A glutamate on a helix of the antitoxin HicB from Knoellia marks this site, placing a negative charge beside a phenylalanine and the edge of a β-sheet. Facing it is a minibinder of 63 residues, built from strands and a helix.

Target sequence, possibly a single domain of the protein: MSRPTYRVDALKREGWWLLTSPDAPGAVSQVRTLGQADEHAREAIAFVLGLAEDSFDLTVVPELPKALQAKVSKAKQGIRDLEALQREAGAMSREAVQELAAAGFKGREIAVVLGVSPQRVSQLAKSSGGPQQRVTARATPRSRAASMPAATKNGAARRK

Starting binder: GNSIILYKKDGKIWVRLRIDTPEGKEYKEKELPYDSNASVEDMAKIFAEKREELRELSKKEFQ

Predicted structure:
Amino acid sequence: MSRPTYRVDALKREGWWLLTSPDAPGAVSQVRTLGQADEHAREAIAFVLGLAEDSFDLTVVPELPKALQAKVSKAKQGIRDLEALQREAGAMSREAVQELAAAGFKGREIAVVLGVSPQRVSQLAKSSGGPQQRVTARATPRSRAASMPAATKNGAARRK
Amino acid sequence: GNSIILYKKDGKIWVRLRIDTPEGKEYKEKELPYDSNASVEDMAKIFAEKREELRELSKKEFQ
Repeated sequence: MSRPTYRVDALKREGWWLLTSPDAPGAVSQVRTLGQADEHAREAIAFVLGLAEDSFDLTVVPELPKALQAKVSKAKQGIRDLEALQREAGAMSREAVQELAAAGFKGREIAVVLGVSPQRVSQLAKSSGGPQQRVTARATPRSRAASMPAATKNGAARRK
Repeated sequence: GNSIILYKKDGKIWVRLRIDTPEGKEYKEKELPYDSNASVEDMAKIFAEKREELRELSKKEFQ
């Protein structure tokens, strides 16, 4: 269950930002700087809708010239895409570190293979604490044959 | 700090003033002589007037 997110439109007039919301028609507040917008719009929206101030999130949308809206939207999408790619690369790197370590590579060797610092390898190894354990749930060399037949060198110890 | 909220009630614009004092927050609400379809420019003018009103109230409390 997720909290609702309400939109706040900020219109600059004579050195002040007027804050309105299509999700709370009639709730209007004002701030000197956009950094103040969340606090003041939150108070106004909570008051008009009869809600607790901590029961919803806000997205503040400042008025922009139309010529800049597309450029800003494209830049923001690029930022979001970069963040998603960074998360994905981090997940793949953590998995690779785990698999290489299970295959017997030492941390400095893993750093060479991945092209990262040994410190980064250590960080990636430590951050694998969640229950996303495909590598840990595989046939570990310690307790059973890895998913490989007797010819494999890396995965399986069947005879124990 | 102090705050000003405009809102619509009974076809009119109302204002809620919040005054932060050492003892807590105090609120004043009042109907204004504006129809609920007041323009953005009218609202900006209302806010300017209410900011000045709050400034005067703060002066009185510190005398």

Every structure and every change in binding described here comes from computation, and none from measurement. Each design is compared with the parent, meaning the best design so far.

At the start, binder Leu6 pairs its backbone with target Val28. Binder Ser3, Arg16 and Arg18 surround the glutamate, target Glu43, while binder Ile5 and Tyr7 lie against target Phe47. The binder's helix covers the target's sheet.

What happens with R16K in the binder's second strand and V40I in its helix? Predicted binding is much weaker. In the parent, Arg16 forms a salt bridge with target Glu43 and leans on target Phe47, while Val40 touches target Leu11 and Leu18. The new design cannot be placed reliably on the target. Lysine keeps the charge and isoleucine stays hydrophobic, so side-chain shape may matter, but neither mutation can be singled out.

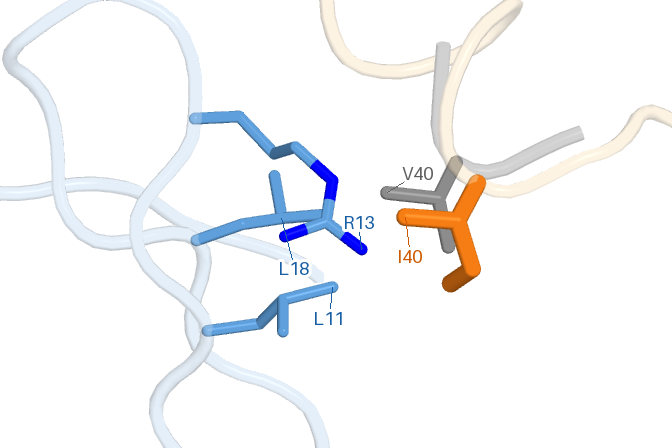
V40I near target Leu11, Arg13 and Leu18, with the old side chain in gray, the new one in orange and target residues in blue. These views use one predicted model apiece and draw its polar contacts as dashes; the text goes by what most predictions agree on, which may be fewer bonds.

How does the binder fare with L17F in the second strand and M43Y in the helix? Predicted binding is stronger, and this design becomes the parent. Binder position 17 has no lasting contact with the target before or after. Met43 rests on target Val28, whereas Tyr43 reaches target Leu18 as well. The ring plausibly covers this hydrophobic patch better, though L17F could contribute through the binder's fold.

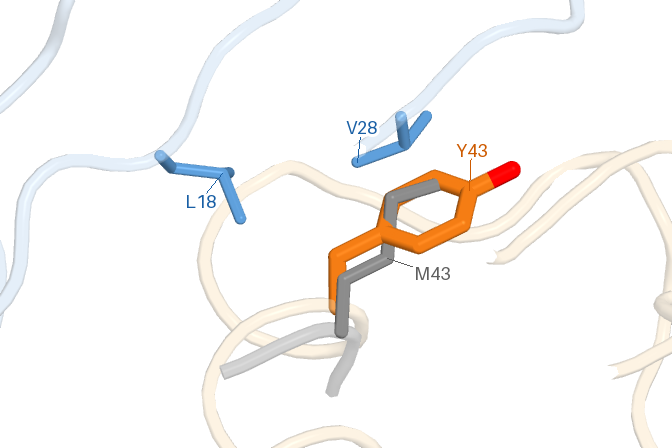
M43Y beside target Leu18 and Val28.

What does E26K do in the third strand? Predicted binding is essentially unchanged, so the parent stays. Neither glutamate nor lysine keeps contact with the target here, which probably explains why reversing the charge matters so little.

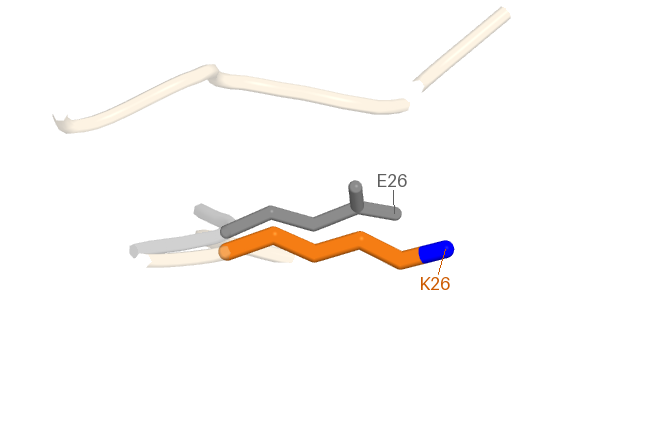
E26K, with no target residue near enough to draw.

What follows from R18H in the second strand? The result is much weaker predicted binding. Arg18 lies against target Glu43 and forms a salt bridge with it, but His18 only grazes it. Histidine is shorter and mostly uncharged at neutral pH, so it likely lacks both the reach and the charge that suit this carboxylate.

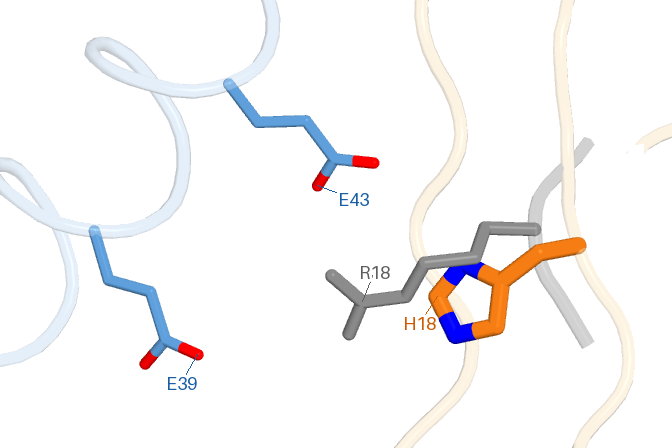
R18H with target Glu39 and Glu43.

And R51Y, in the helix? Predicted binding becomes far weaker. Arg51 lies on target Trp16 and hydrogen-bonds to target Gln30, while tyrosine keeps only the tryptophan contact. Elsewhere, binder Lys25 gains a salt bridge with target Glu53, and binder Glu41 and Ala48 meet target Arg13 and Glu14, respectively. These gains do not compensate, suggesting that the bond to Gln30, or the way arginine seats the helix, is valuable.

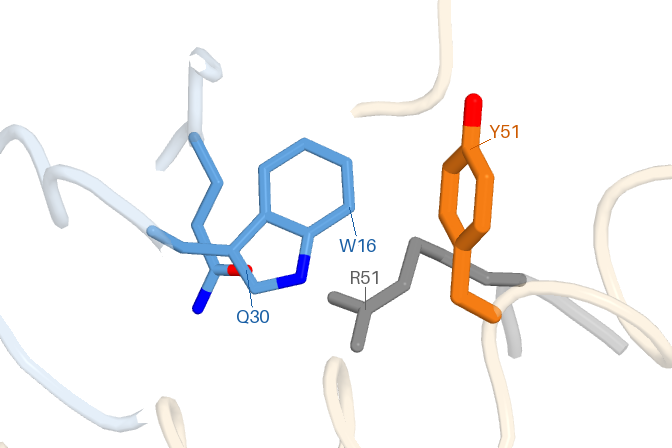
R51Y next to target Trp16 and Gln30.

What comes of pairing E29F in the third strand with F62N in the helix? The pair gives stronger predicted binding, and both mutations carry forward. Glu29 hardly reaches target Phe47, whereas Phe29 settles against it. Binder position 62 has no persistent target contact in either form. An aromatic neighbour for the target's ring is the likelier explanation, although the mutations are not tested separately.

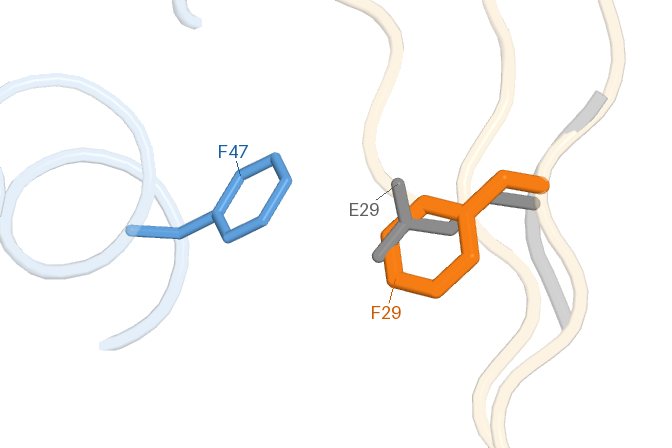
E29F and target Phe47.

How do F47L and R51Q, both in the binder's helix, play out? Predicted binding is weaker. Binder Phe47 spans target Leu18, Val28, Ser29 and Gln30. Leucine gives up Leu18 but adds a backbone hydrogen bond to Gln30, while binder Gln51 stays on target Trp16 without arginine's bond to Gln30. Binder Ala44 now touches target Arg13 and Leu18, and binder Val40 loses Arg13. The smaller side chains may let the helix shift to a poorer fit, but their shares in the loss are unknown.

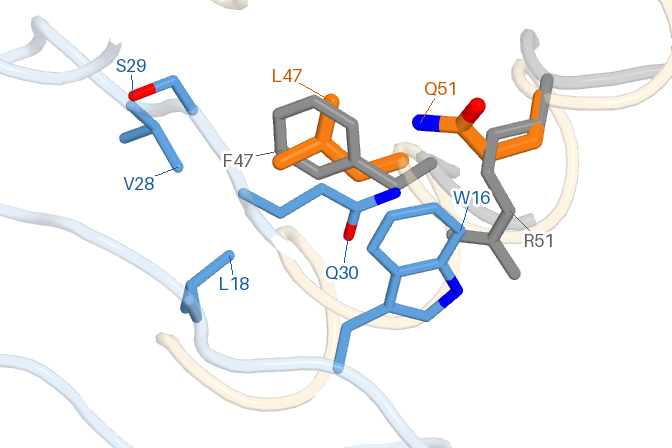
F47L and R51Q among target Trp16, Leu18, Val28, Ser29 and Gln30.

What if the first strand takes S3Y and Y7H? Predicted binding is much weaker. In the parent, Ser3 hydrogen-bonds to target Glu43 and Tyr7 rests on target Phe47. No trustworthy arrangement of the new complex emerges. A bulky tyrosine might crowd the glutamate, and histidine might cover the ring poorly, but either is conjecture.

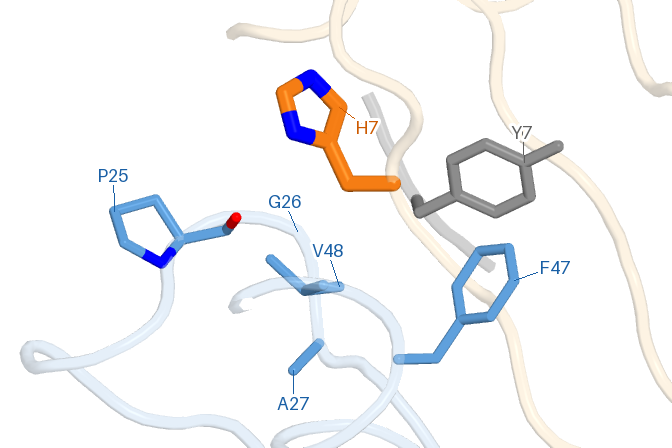
Y7H with target Pro25, Gly26, Ala27, Phe47 and Val48.

Where do Y7V in the first strand and R18Y in the second lead? They lead to far weaker predicted binding. The mutations remove a ring that lies on target Phe47 and a charge that pairs with target Glu43, and the binder's position becomes too uncertain to read new contacts. Given R18H, losing the arginine is a plausible cause, though valine may add to the damage.

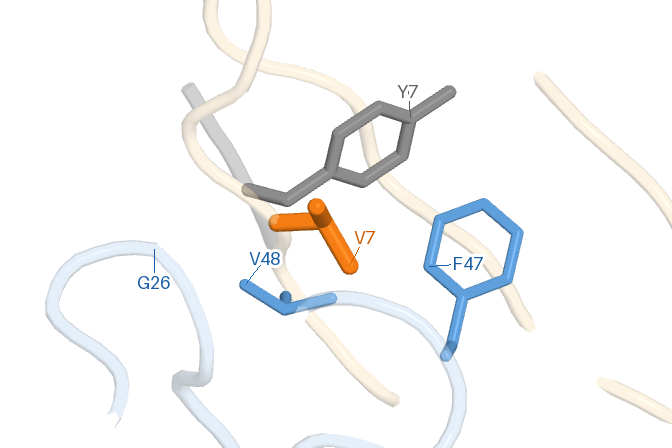
Y7V near target Gly26, Phe47 and Val48.

What is the effect of I4F in the first strand? Predicted binding turns much weaker. Ile4 only brushes target Val28 and Ser29, and Phe4 makes no consistent target contact. Binder Lys8 gains a backbone hydrogen bond with target Gly26, while binder Val40 leaves target Leu11. These small shifts do not explain so large a loss; perhaps the ring disturbs the binder's own packing.

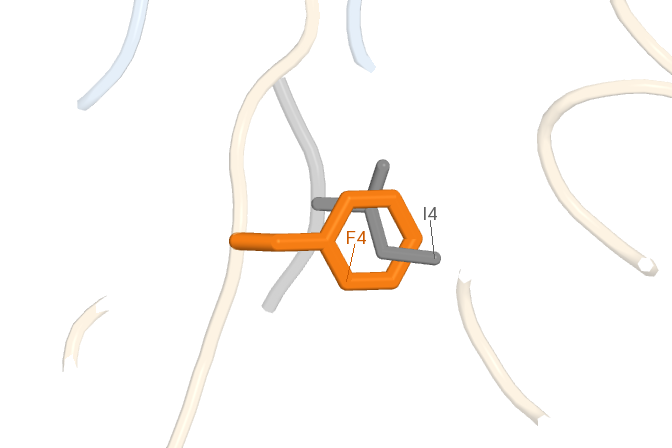
I4F, with no target residue within drawing distance.

How does Y7K, in the same strand, compare with the parent? Its predicted binding is far weaker. Lysine still touches target Phe47, as tyrosine does, and also reaches target Val48. Binder Lys8 gains a backbone bond with target Gly26, but binder Ser3 loses its hydrogen bond to target Glu43. A flexible, charged chain is probably a poor substitute for a ring on this hydrophobic surface, even when it makes contact.

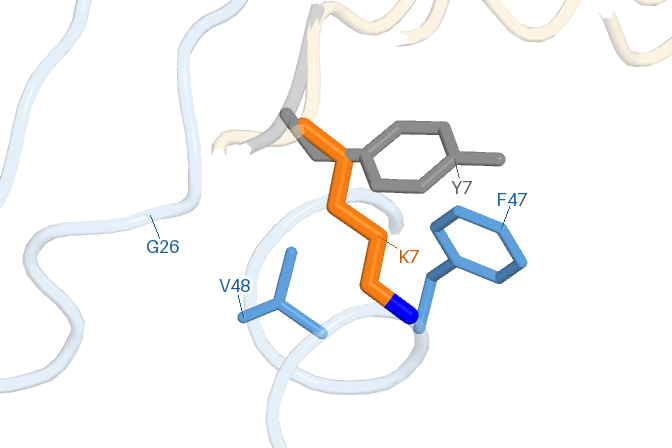
Y7K beside target Gly26, Phe47 and Val48.

What about Y7V together with R16F in the second strand? Predicted binding comes out much weaker. Both parent residues touch target Phe47, and Arg16 also lies against target Glu43 in a salt bridge. The new design has no dependable placement. Losing the charge, the tyrosine ring or both could be responsible.

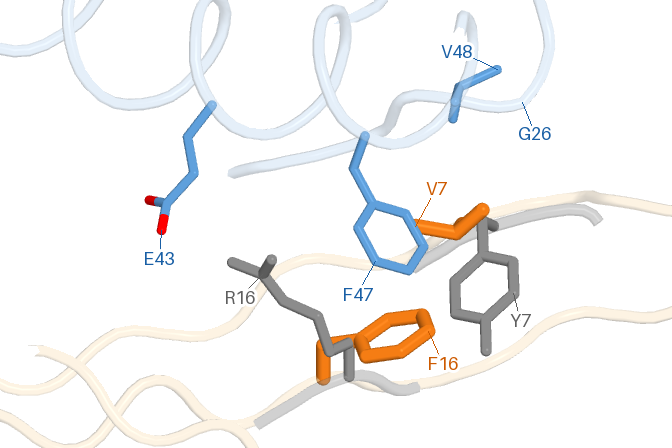
Y7V and R16F with target Gly26, Glu43, Phe47 and Val48.

What does Y43G do in the helix? It makes predicted binding weaker. Tyr43 covers target Leu18 and Val28, whereas glycine scarcely meets Leu18. This supports the idea that a large side chain is useful here, although glycine may also destabilize the helix.

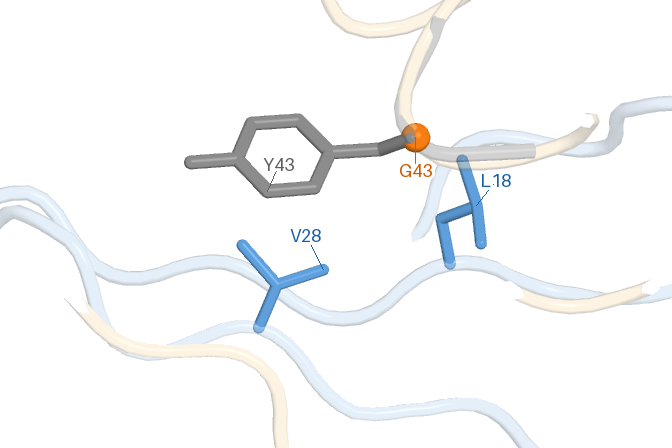
Y43G near target Leu18 and Val28.

How does the binder respond to I5F in the first strand? Predicted binding is stronger, and the mutation is kept. Ile5 sits against target Glu43, Ala44 and Phe47. Phe5 retains these neighbours and extends to target Ser29, so it appears to fill the space between the target's helix and sheet more fully. The gain comes even though binder Arg16 no longer rests on target Phe47.

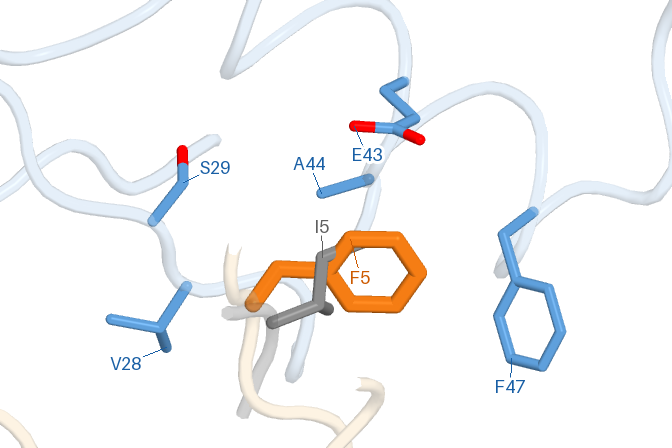
I5F among target Val28, Ser29, Glu43, Ala44 and Phe47.

What changes with A44V in the helix? Stronger predicted binding follows, making this design the parent. Binder Ala44 only skims target Gln30, while valine presses against target Arg13 and Glu14. Its branched side chain probably fills a gap beside the nonpolar portions of these charged residues.

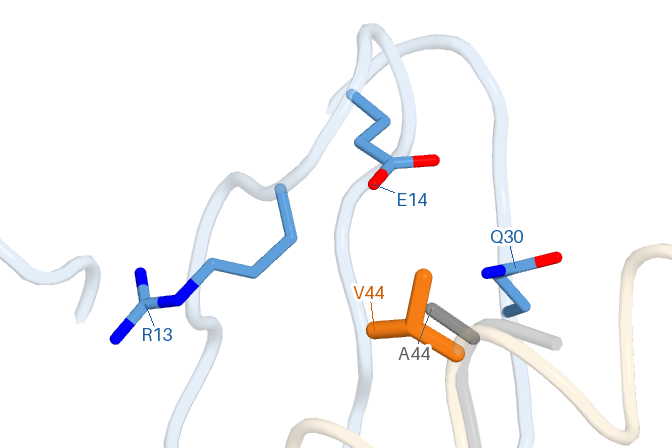
A44V with target Arg13, Glu14 and Gln30.

What results from L6Q in the first strand? Predicted binding is far weaker. Leu6 makes the backbone hydrogen bond to target Val28, and with glutamine the binder finds no reliable position. Glutamine has the same backbone groups, so that bond alone does not explain the loss. The hydrophobic side chain may help hold the strand in place for pairing.

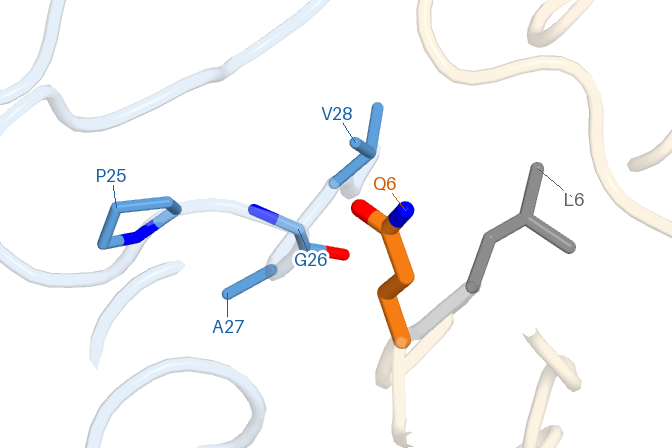
L6Q, laid onto the parent's pose, with target Pro25, Gly26, Ala27 and Val28.

The best design overall carries I5F, L17F, E29F, M43Y, A44V and F62N. Its predicted binding is much stronger than that of the starting binder, and its interface is modelled with confidence.

Final binder: GNSIFLYKKDGKIWVRFRIDTPEGKEYKFKELPYDSNASVEDYVKIFAEKREELRELSKKENQ

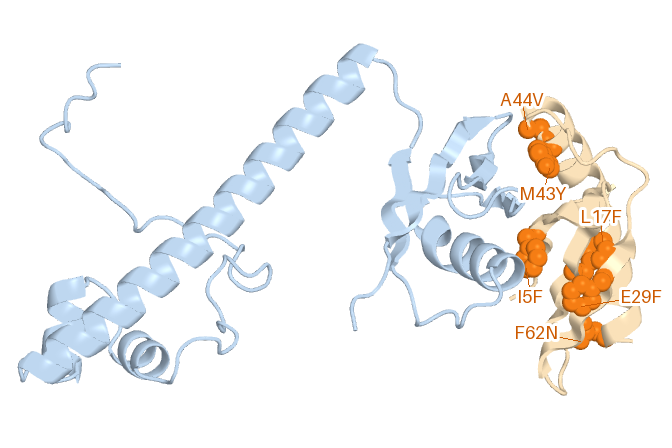
The whole final complex, with the target in pale blue, the binder in pale orange and side chains that differ from the start as orange spheres.

For this target, the predictions favor a binder strand paired with the backbone of target Val28, keeping binder Ile4 and Leu6. They favor surrounding target Glu43 with binder Ser3 and the long, positive side chains of Arg16 and Arg18, and enclosing target Phe47 with aromatic rings at binder positions 5, 7 and 29. On the binder's helix, the preferred set is valine at 40 and 44, rings at 43 and 47 over target Leu18 and Val28, and arginine at 51 to reach target Trp16 and Gln30.

The single mutations argue against a bulky ring at binder position 4, a polar glutamine at 6, lysine at 7, histidine at 18, glycine at 43 and tyrosine at 51. Added hydrophobic bulk tends to help predicted binding where it extends a contact with the target while leaving the salt bridges and hydrogen bonds intact.